# Nanobody substitutions against a Schaalia universal stress protein

The target, a universal stress protein from Schaalia: MSVVVSYYGNIESDAALSEAIAQASARNTSLLVVLDSNSSGSQQLNAEGDQPLSRDEVEDRLWDALRGVALDVDVRRPTAGASMAETVLRVAERSSAQLIVLGLRPGGFAGTHIGPTAAQILLDAPCPVVTTTTHLRRDK

The starting nanobody, numbered sequentially rather than by an antibody scheme: EVQLVESGGGLVQAGGSLRLSCAASGSTVIGRLVGWYRQAPGKQRVVVASIYRRGYIGYSNSVKGRFTISRDNAKNTVYLQMNSLKPEDTAVYYCWLRDEDGEEYWGQGTQVTVSS

All structures and binding effects here are computed predictions, not measurements.

## 1. Ser50→Lys, Tyr52→Leu, Tyr59→Lys, Arg98→Ser

In CDR2, Ser50 and Tyr52 hydrogen-bonded to the target's backbone, Tyr52 also lay against target Trp63, Leu66, Val69 and Val73, and Tyr59 only grazed the target. CDR3's Arg98 formed salt bridges with target Asp72 and Asp74.

With these substitutions, the binder was predicted to hold the target far less firmly. No reliable pose emerged. Removing two hydroxyls and a salt-bridging group together was probably too much, and the starting sequence remained the working design.

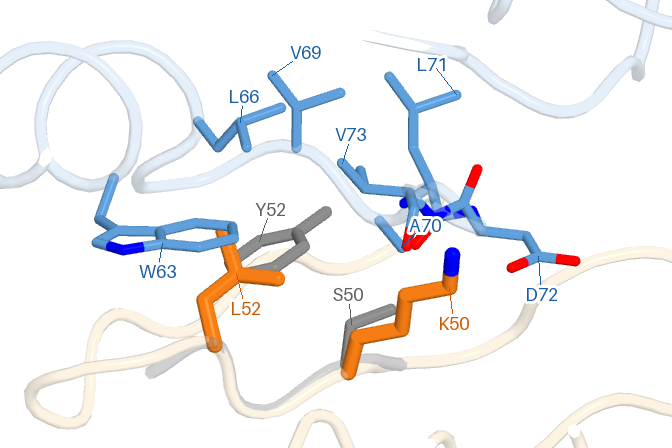
Tyr52→Leu and Ser50→Lys overlaid on the earlier pose near target Trp63, Leu71 and Val73, with old side chains gray, new ones orange and target residues blue. Here and below, any dashes link polar atoms that lie close in one sampled model; the discussion ignores those that don't recur across predictions.

## 2. Leu33→Tyr, Tyr56→Glu, Tyr59→Gln, Gly102→Arg

CDR1's Leu33 rested on target Trp63, and CDR2's Tyr56 on target Trp63, Asp64 and Arg67. Tyr59 and CDR3's Gly102 made only marginal contact.

This set probably left the binder gripping less tightly, and it was dropped. Tyr33, Gln59 and Arg102 all gained hydrogen bonds to the target's backbone, and Arg102 paired with target Asp74. However, Glu56 put a negative charge beside target Asp64, Ser50 lost its hydrogen bond, and positions 33 and 53 came off target Trp63. Those costs apparently outweighed the gains.

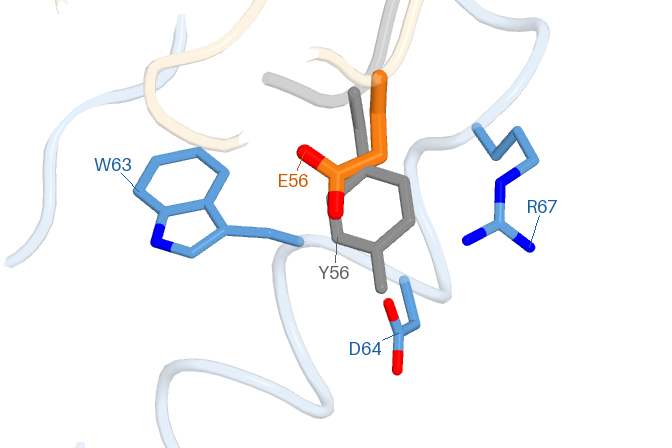
Tyr56→Glu beside target Trp63, Asp64 and Arg67.

## 3. Arg53→Lys, Gly58→Val, Tyr59→Thr, Trp96→Phe

CDR2's Arg53 paired with target Glu59 and leaned on target Trp63. Gly58 and Tyr59 skimmed the target's Gly68–Ala70 loop, and CDR3's Trp96 lay against target Asp72.

The mutant was a much weaker predicted binder than the working design and was discarded. It had no dependable pose. Valine may have crowded the loop, but the four effects could not be separated.

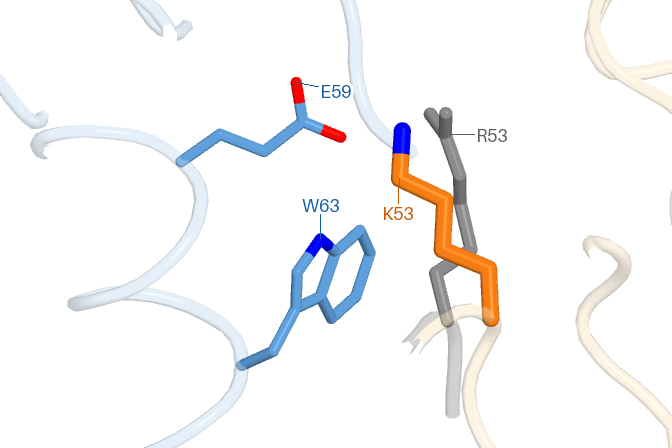
Arg53→Lys overlaid on the earlier pose, with target Glu59 and Trp63.

## 4. Gly102→Thr

The binder's Gly102 sat in CDR3, just brushing target Asp74.

Bottom line on this substitution: far poorer predicted binding, so glycine stayed. The complex could not be placed with confidence, and so slight an original contact does not explain the loss. Threonine branches right beside the backbone, which may have disfavored the shape CDR3 needed.

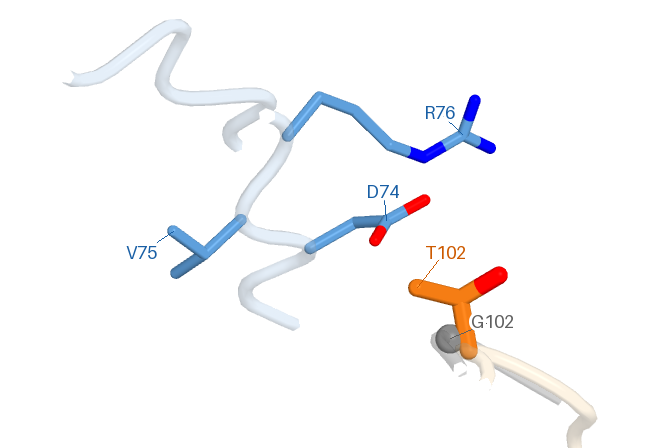
Gly102→Thr near target Asp74, Val75 and Arg76.

## 5. Gly58→Ser

The binder's Gly58 lightly touched target Gly68, Val69 and Ala70, next to a backbone-to-backbone hydrogen bond between binder Ile57 and target Gly68.

With serine there, the modelled binder held the target much less firmly, and the mutant was set aside. No convincing pose was found. Where two backbones run this close, there may be no room for even a small side chain, so a glycine with few contacts can still matter.

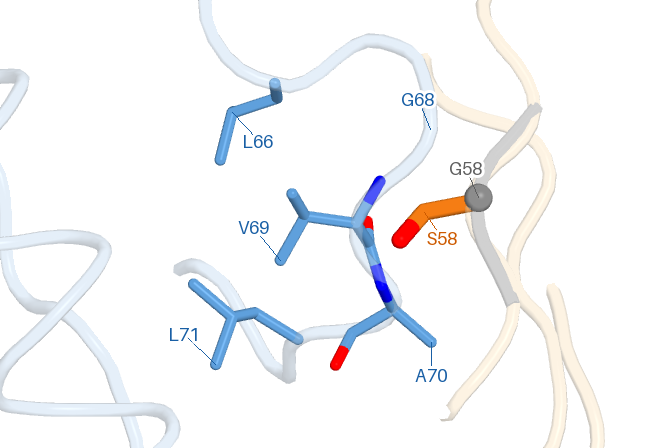
Gly58→Ser overlaid on the earlier pose beside the target's Gly68–Leu71 stretch.

## 6. Leu33→Asn

The binder's Leu33 offered only nonpolar contact with target Trp63.

Asparagine probably left the binder gripping more tightly, and this mutant became the working design. Asn33 still touched target Trp63 and added a hydrogen bond to the backbone of target Val73. Framework Arg45 also gained a backbone hydrogen bond to target Asn28. Asparagine is close to leucine in size, so it likely filled the same space while satisfying a polar group on the target's strand.

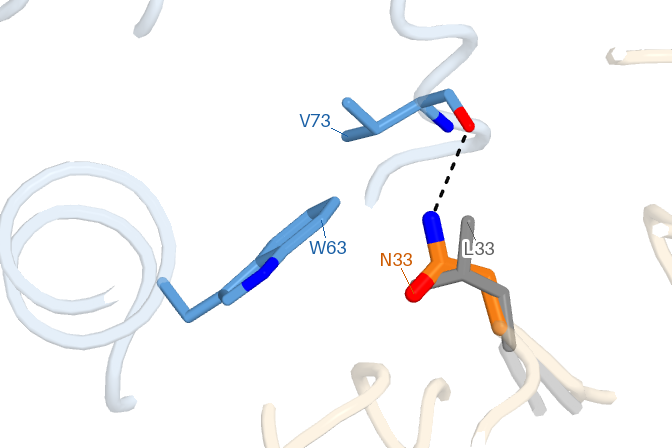
Leu33→Asn with target Trp63 and Val73.

## 7. Tyr52→His, Arg53→Lys

The binder's Tyr52 contacted target Trp63, Leu66 and Val73 and hydrogen-bonded to the backbone of target Val69 and Leu71. Its neighbor Arg53 engaged target Glu59 and Trp63.

This mutant was a weaker predicted binder than the working design and was not kept. Lys53 preserved both of arginine's contacts, whereas His52 retained only target Trp63. Binder Val47 and Ser50 also lost hold of target Leu71, though Tyr56 gained a hydrogen bond to target Arg67. Histidine was the likelier cause, being too short to reach where tyrosine's hydroxyl did.

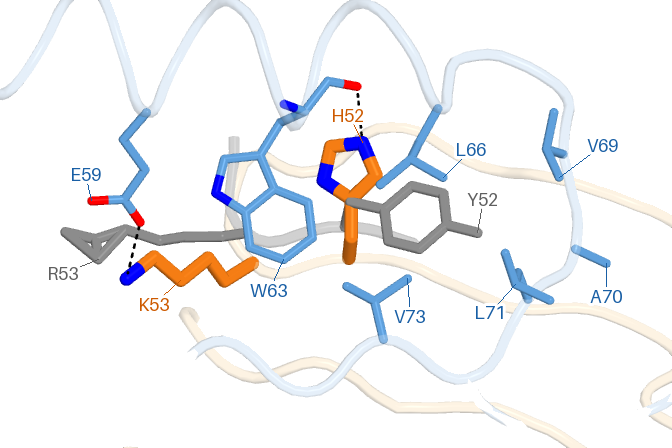
Tyr52→His and Arg53→Lys among target Glu59, Trp63, Leu66, Val69, Leu71 and Val73.

## 8. Arg54→Lys, Tyr56→Phe

CDR2's Arg54 formed a salt bridge with target Asp60 and touched target Trp63. Tyr56 lay along the same helix, against target Trp63, Asp64 and Arg67.

Bottom line on the pair: predicted binding was essentially unaffected, and the working design stood. Both replacements reproduced the old contacts, although binder Arg45 lost its bond to target Asn28. A positive charge seemed sufficient at position 54, and the hydroxyl at 56 looked dispensable.

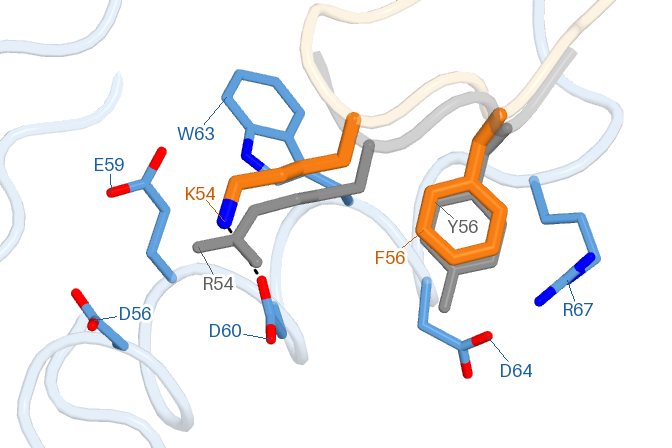
Arg54→Lys and Tyr56→Phe facing target Asp60, Trp63, Asp64 and Arg67.

## 9. Ile57→Thr, Gly102→Met

The binder's Ile57 bonded to target Gly68 through its backbone, while Gly102 scarcely reached target Asp74.

With both substitutions, the binder was expected to hold the target more firmly, and both entered the working design. Thr57 kept the backbone bond, and Met102 settled against target Asp74 and Val75. Binder Tyr59 gained a backbone bond to target Gly68, while Arg45 lost its bond to target Asn28 and Arg98 came near the like-charged target Arg76. Methionine, unbranched beside the backbone, may have fitted where threonine had not, but either substitution could have supplied the gain.

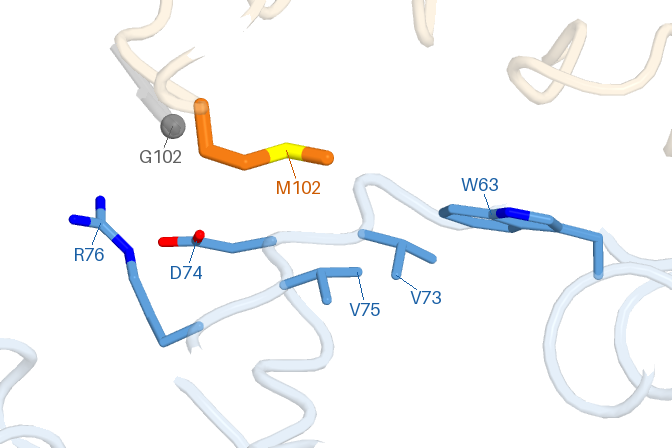
Gly102→Met near target Asp74, Val75 and Arg76.

## 10. Asn33→Gln, Ser50→Gly, Gly58→Gln, Glu104→Asp

The binder's Asn33 and Ser50 hydrogen-bonded to the backbone of target Val73 and Leu71, respectively. Gly58 skirted the target's loop, and CDR3's Glu104 sat near the like-charged target Asp72.

These changes probably left the binder gripping far less tightly, and none was retained. There was no trustworthy pose. Glutamine at 58 was a natural suspect after the serine result, but deleting the Ser50 hydroxyl or lengthening Asn33 could also have hurt.

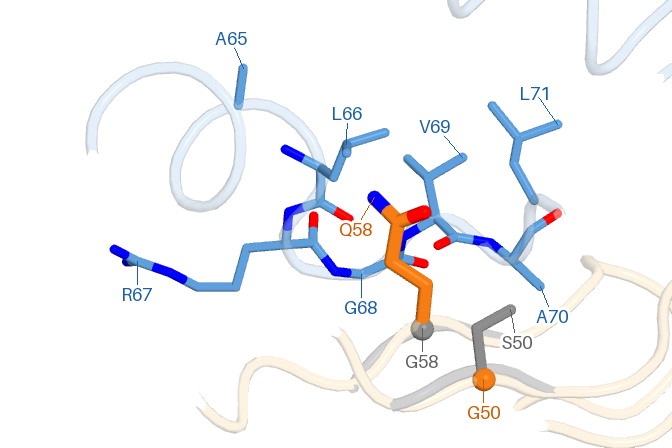
Gly58→Gln and Ser50→Gly overlaid on the earlier pose along target Gly68, Val69, Ala70 and Leu71.

## 11. Asn33→Arg, Tyr52→Phe, Tyr56→Phe, Asp101→Gly

The binder's Asn33, Tyr52 and Tyr56 all touched target Trp63, and the first two also bonded to the target's backbone. CDR3's Asp101 grazed target Arg76.

The mutant was a far weaker predicted binder than the working design, which was left unchanged. Its pose was unresolved. Phe56 had been tolerated in mutant 8, so suspicion fell more on the missing Tyr52 hydroxyl, the bulky Arg33, or a CDR3 loosened by glycine.

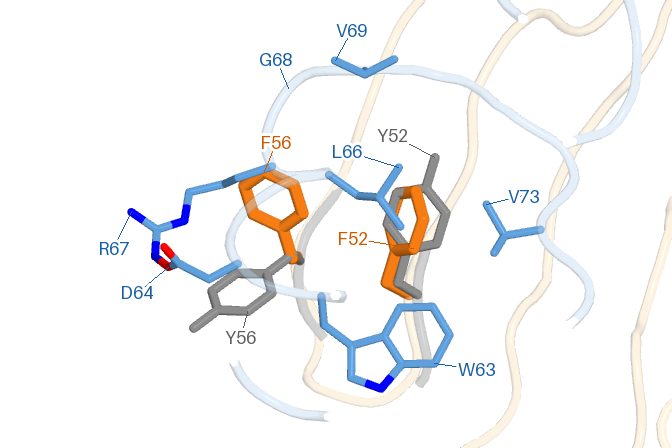
Tyr56→Phe and Tyr52→Phe overlaid on the earlier pose near target Trp63, Leu66, Arg67 and Val69.

## 12. Ser50→Ile, Arg53→Tyr

The binder's Ser50 hydrogen-bonded to the backbone of target Leu71, and Arg53 paired with target Glu59 while resting on target Trp63.

Bottom line on these two: much poorer predicted binding, and neither was carried forward. Ile50 pressed against target Leu71 and Asp72, and Tyr53 still met target Trp63, but the hydrogen bond and salt bridge were gone. CDR3 gained contacts with target Arg76, while binder Asn33 came off target Trp63 and two framework contacts disappeared. Packing apparently could not replace the polar pairings.

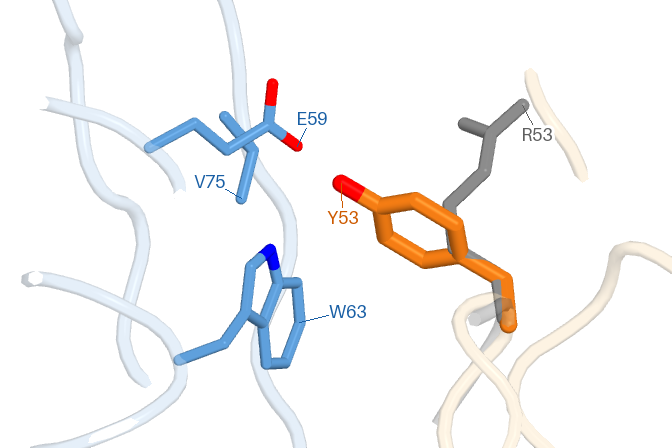
Arg53→Tyr near target Glu59, Trp63 and Val75, with the old binder overlaid on the new pose.

## 13. Arg53→Ile, Arg54→His, Arg98→Asn, Asp101→Glu

The binder's Arg53 paired with target Glu59, Arg54 with target Asp60, and Arg98 with target Asp72 and Asp74. Asp101 hardly touched target Arg76.

With this set, the binder was computed to hold the target far less firmly, and it was rejected. No pose was well supported. Histidine is mostly neutral at physiological pH, so the mutant likely lost charge pairing at both acidic patches.

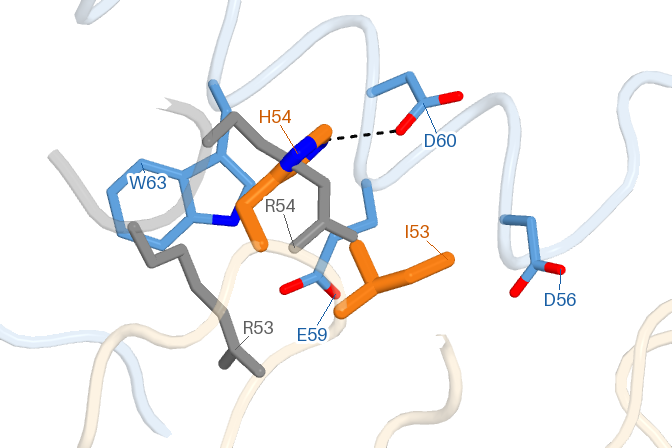
Arg54→His and Arg53→Ile beside target Asp56, Glu59, Asp60 and Trp63.

## 14. Ser50→Leu, Arg53→Phe

The binder's Ser50 supplied a hydrogen bond to target Leu71, and Arg53 contacted target Glu59 and Trp63.

The pair probably left the binder gripping much less tightly, so the working design stayed. The binding mode was uncertain. As in mutant 12, neither replacement could provide the original polar interaction, and the two losses could not be told apart.

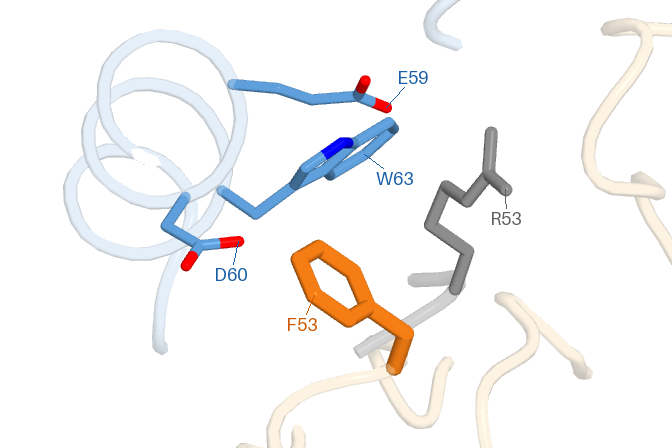
Arg53→Phe with target Glu59, Asp60 and Trp63.

## 15. Gly58→Ala, Trp96→Ile, Arg98→Phe, Glu104→Ser

The binder's Gly58 bordered the target's loop. Trp96, Arg98 and Glu104 clustered around target Asp72, providing packing, a salt bridge and a like charge, respectively.

This mutant was a much weaker predicted binder than the working design and went no further. It gave no credible pose. Any relief from removing Glu104's charge was presumably swamped by losing Arg98's salt bridges, shrinking Trp96 or adding a methyl at 58.

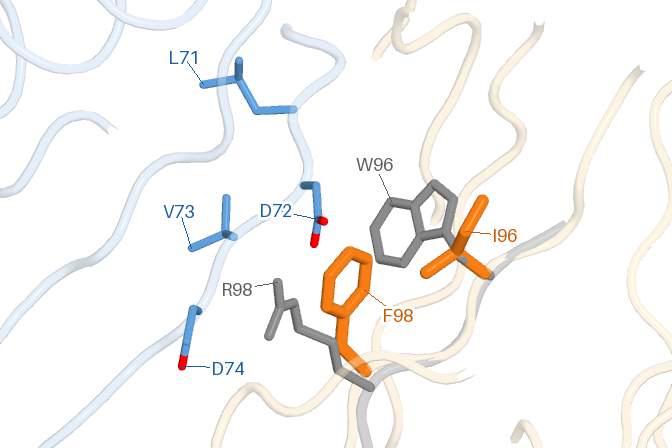
Arg98→Phe and Trp96→Ile overlaid on the earlier pose against the target's Leu71–Asp74 stretch.

## 16. Val34→Met, Tyr56→Ile, Met102→Gly, Glu104→Leu

CDR1's Val34 had no consistent target contact. Binder Tyr56 lay on target Trp63, Asp64 and Arg67, Met102 touched target Asp74 and Val75, and Glu104 sat near target Asp72.

Bottom line on these four: improved predicted binding, and all were adopted. Met34 made no steady contact either, Ile56 kept target Trp63 and Arg67, and Gly102 and Leu104 only brushed the target. Binder Trp96 gained contact with target Leu71, Arg54 shifted its packing from target Trp63 to Asp60, and Arg45 regained its bond to target Asn28 as its framework neighbors withdrew. Removing the repulsion between Glu104 and target Asp72 plausibly helped, though it was never tested alone. Met102 was evidently not essential.

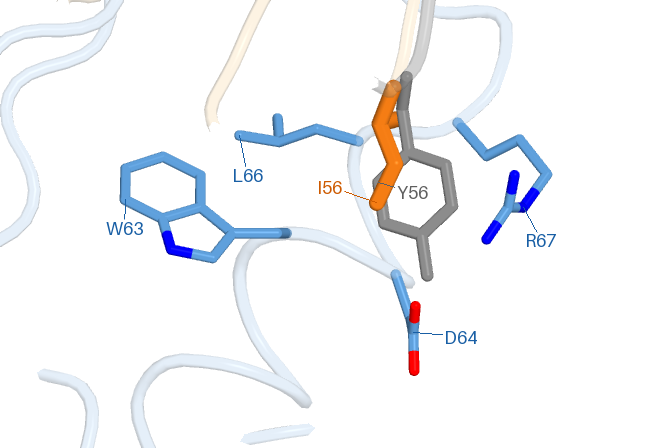
Tyr56→Ile with target Trp63, Asp64, Leu66 and Arg67.

## What the target wants from a binder

Mutant 16 was the best overall, with a confidently modelled interface and far better predicted binding than the start. It carried Leu33→Asn, Val34→Met, Tyr56→Ile, Ile57→Thr and Glu104→Leu.

Final sequence: EVQLVESGGGLVQAGGSLRLSCAASGSTVIGRNMGWYRQAPGKQRVVVASIYRRGITGYSNSVKGRFTISRDNAKNTVYLQMNSLKPEDTAVYYCWLRDEDGELYWGQGTQVTVSS

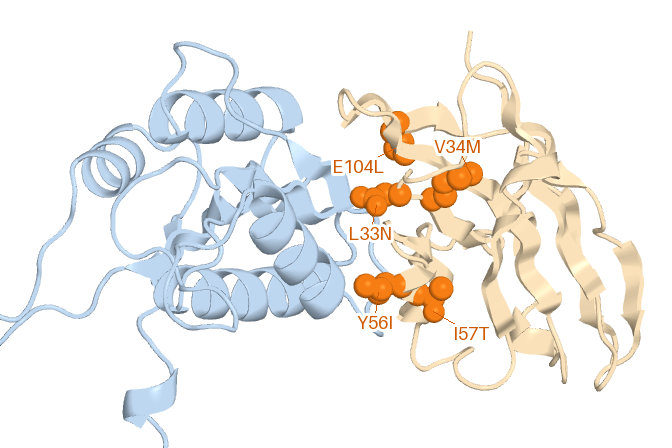
The final complex, with the target pale blue, the binder pale orange and side chains that differ from the start as orange spheres.

The predictions favored a binder that hydrogen-bonds to the target's backbone from Gly68 to Val73, using Asn33, Ser50, Tyr52 and the main chain at 57. Asn33 was the only gain shown by a single substitution. Around target Trp63, they favored Tyr52's ring and an uncharged, hydrophobic side chain at binder position 56, where tyrosine, phenylalanine and isoleucine all served.

They also favored positive charges facing the target's acids: Arg53 at Glu59, arginine or lysine at 54 opposite Asp60, and Arg98 at Asp72 and Asp74, with binder Trp96 packed alongside.

They disfavored any side chain tried at binder position 58, threonine at 102, and trading polar contacts for bulk at 50 and 53. Acidic residues at binder positions 56 and 104 also looked unfavorable, although that evidence came only from combined substitutions.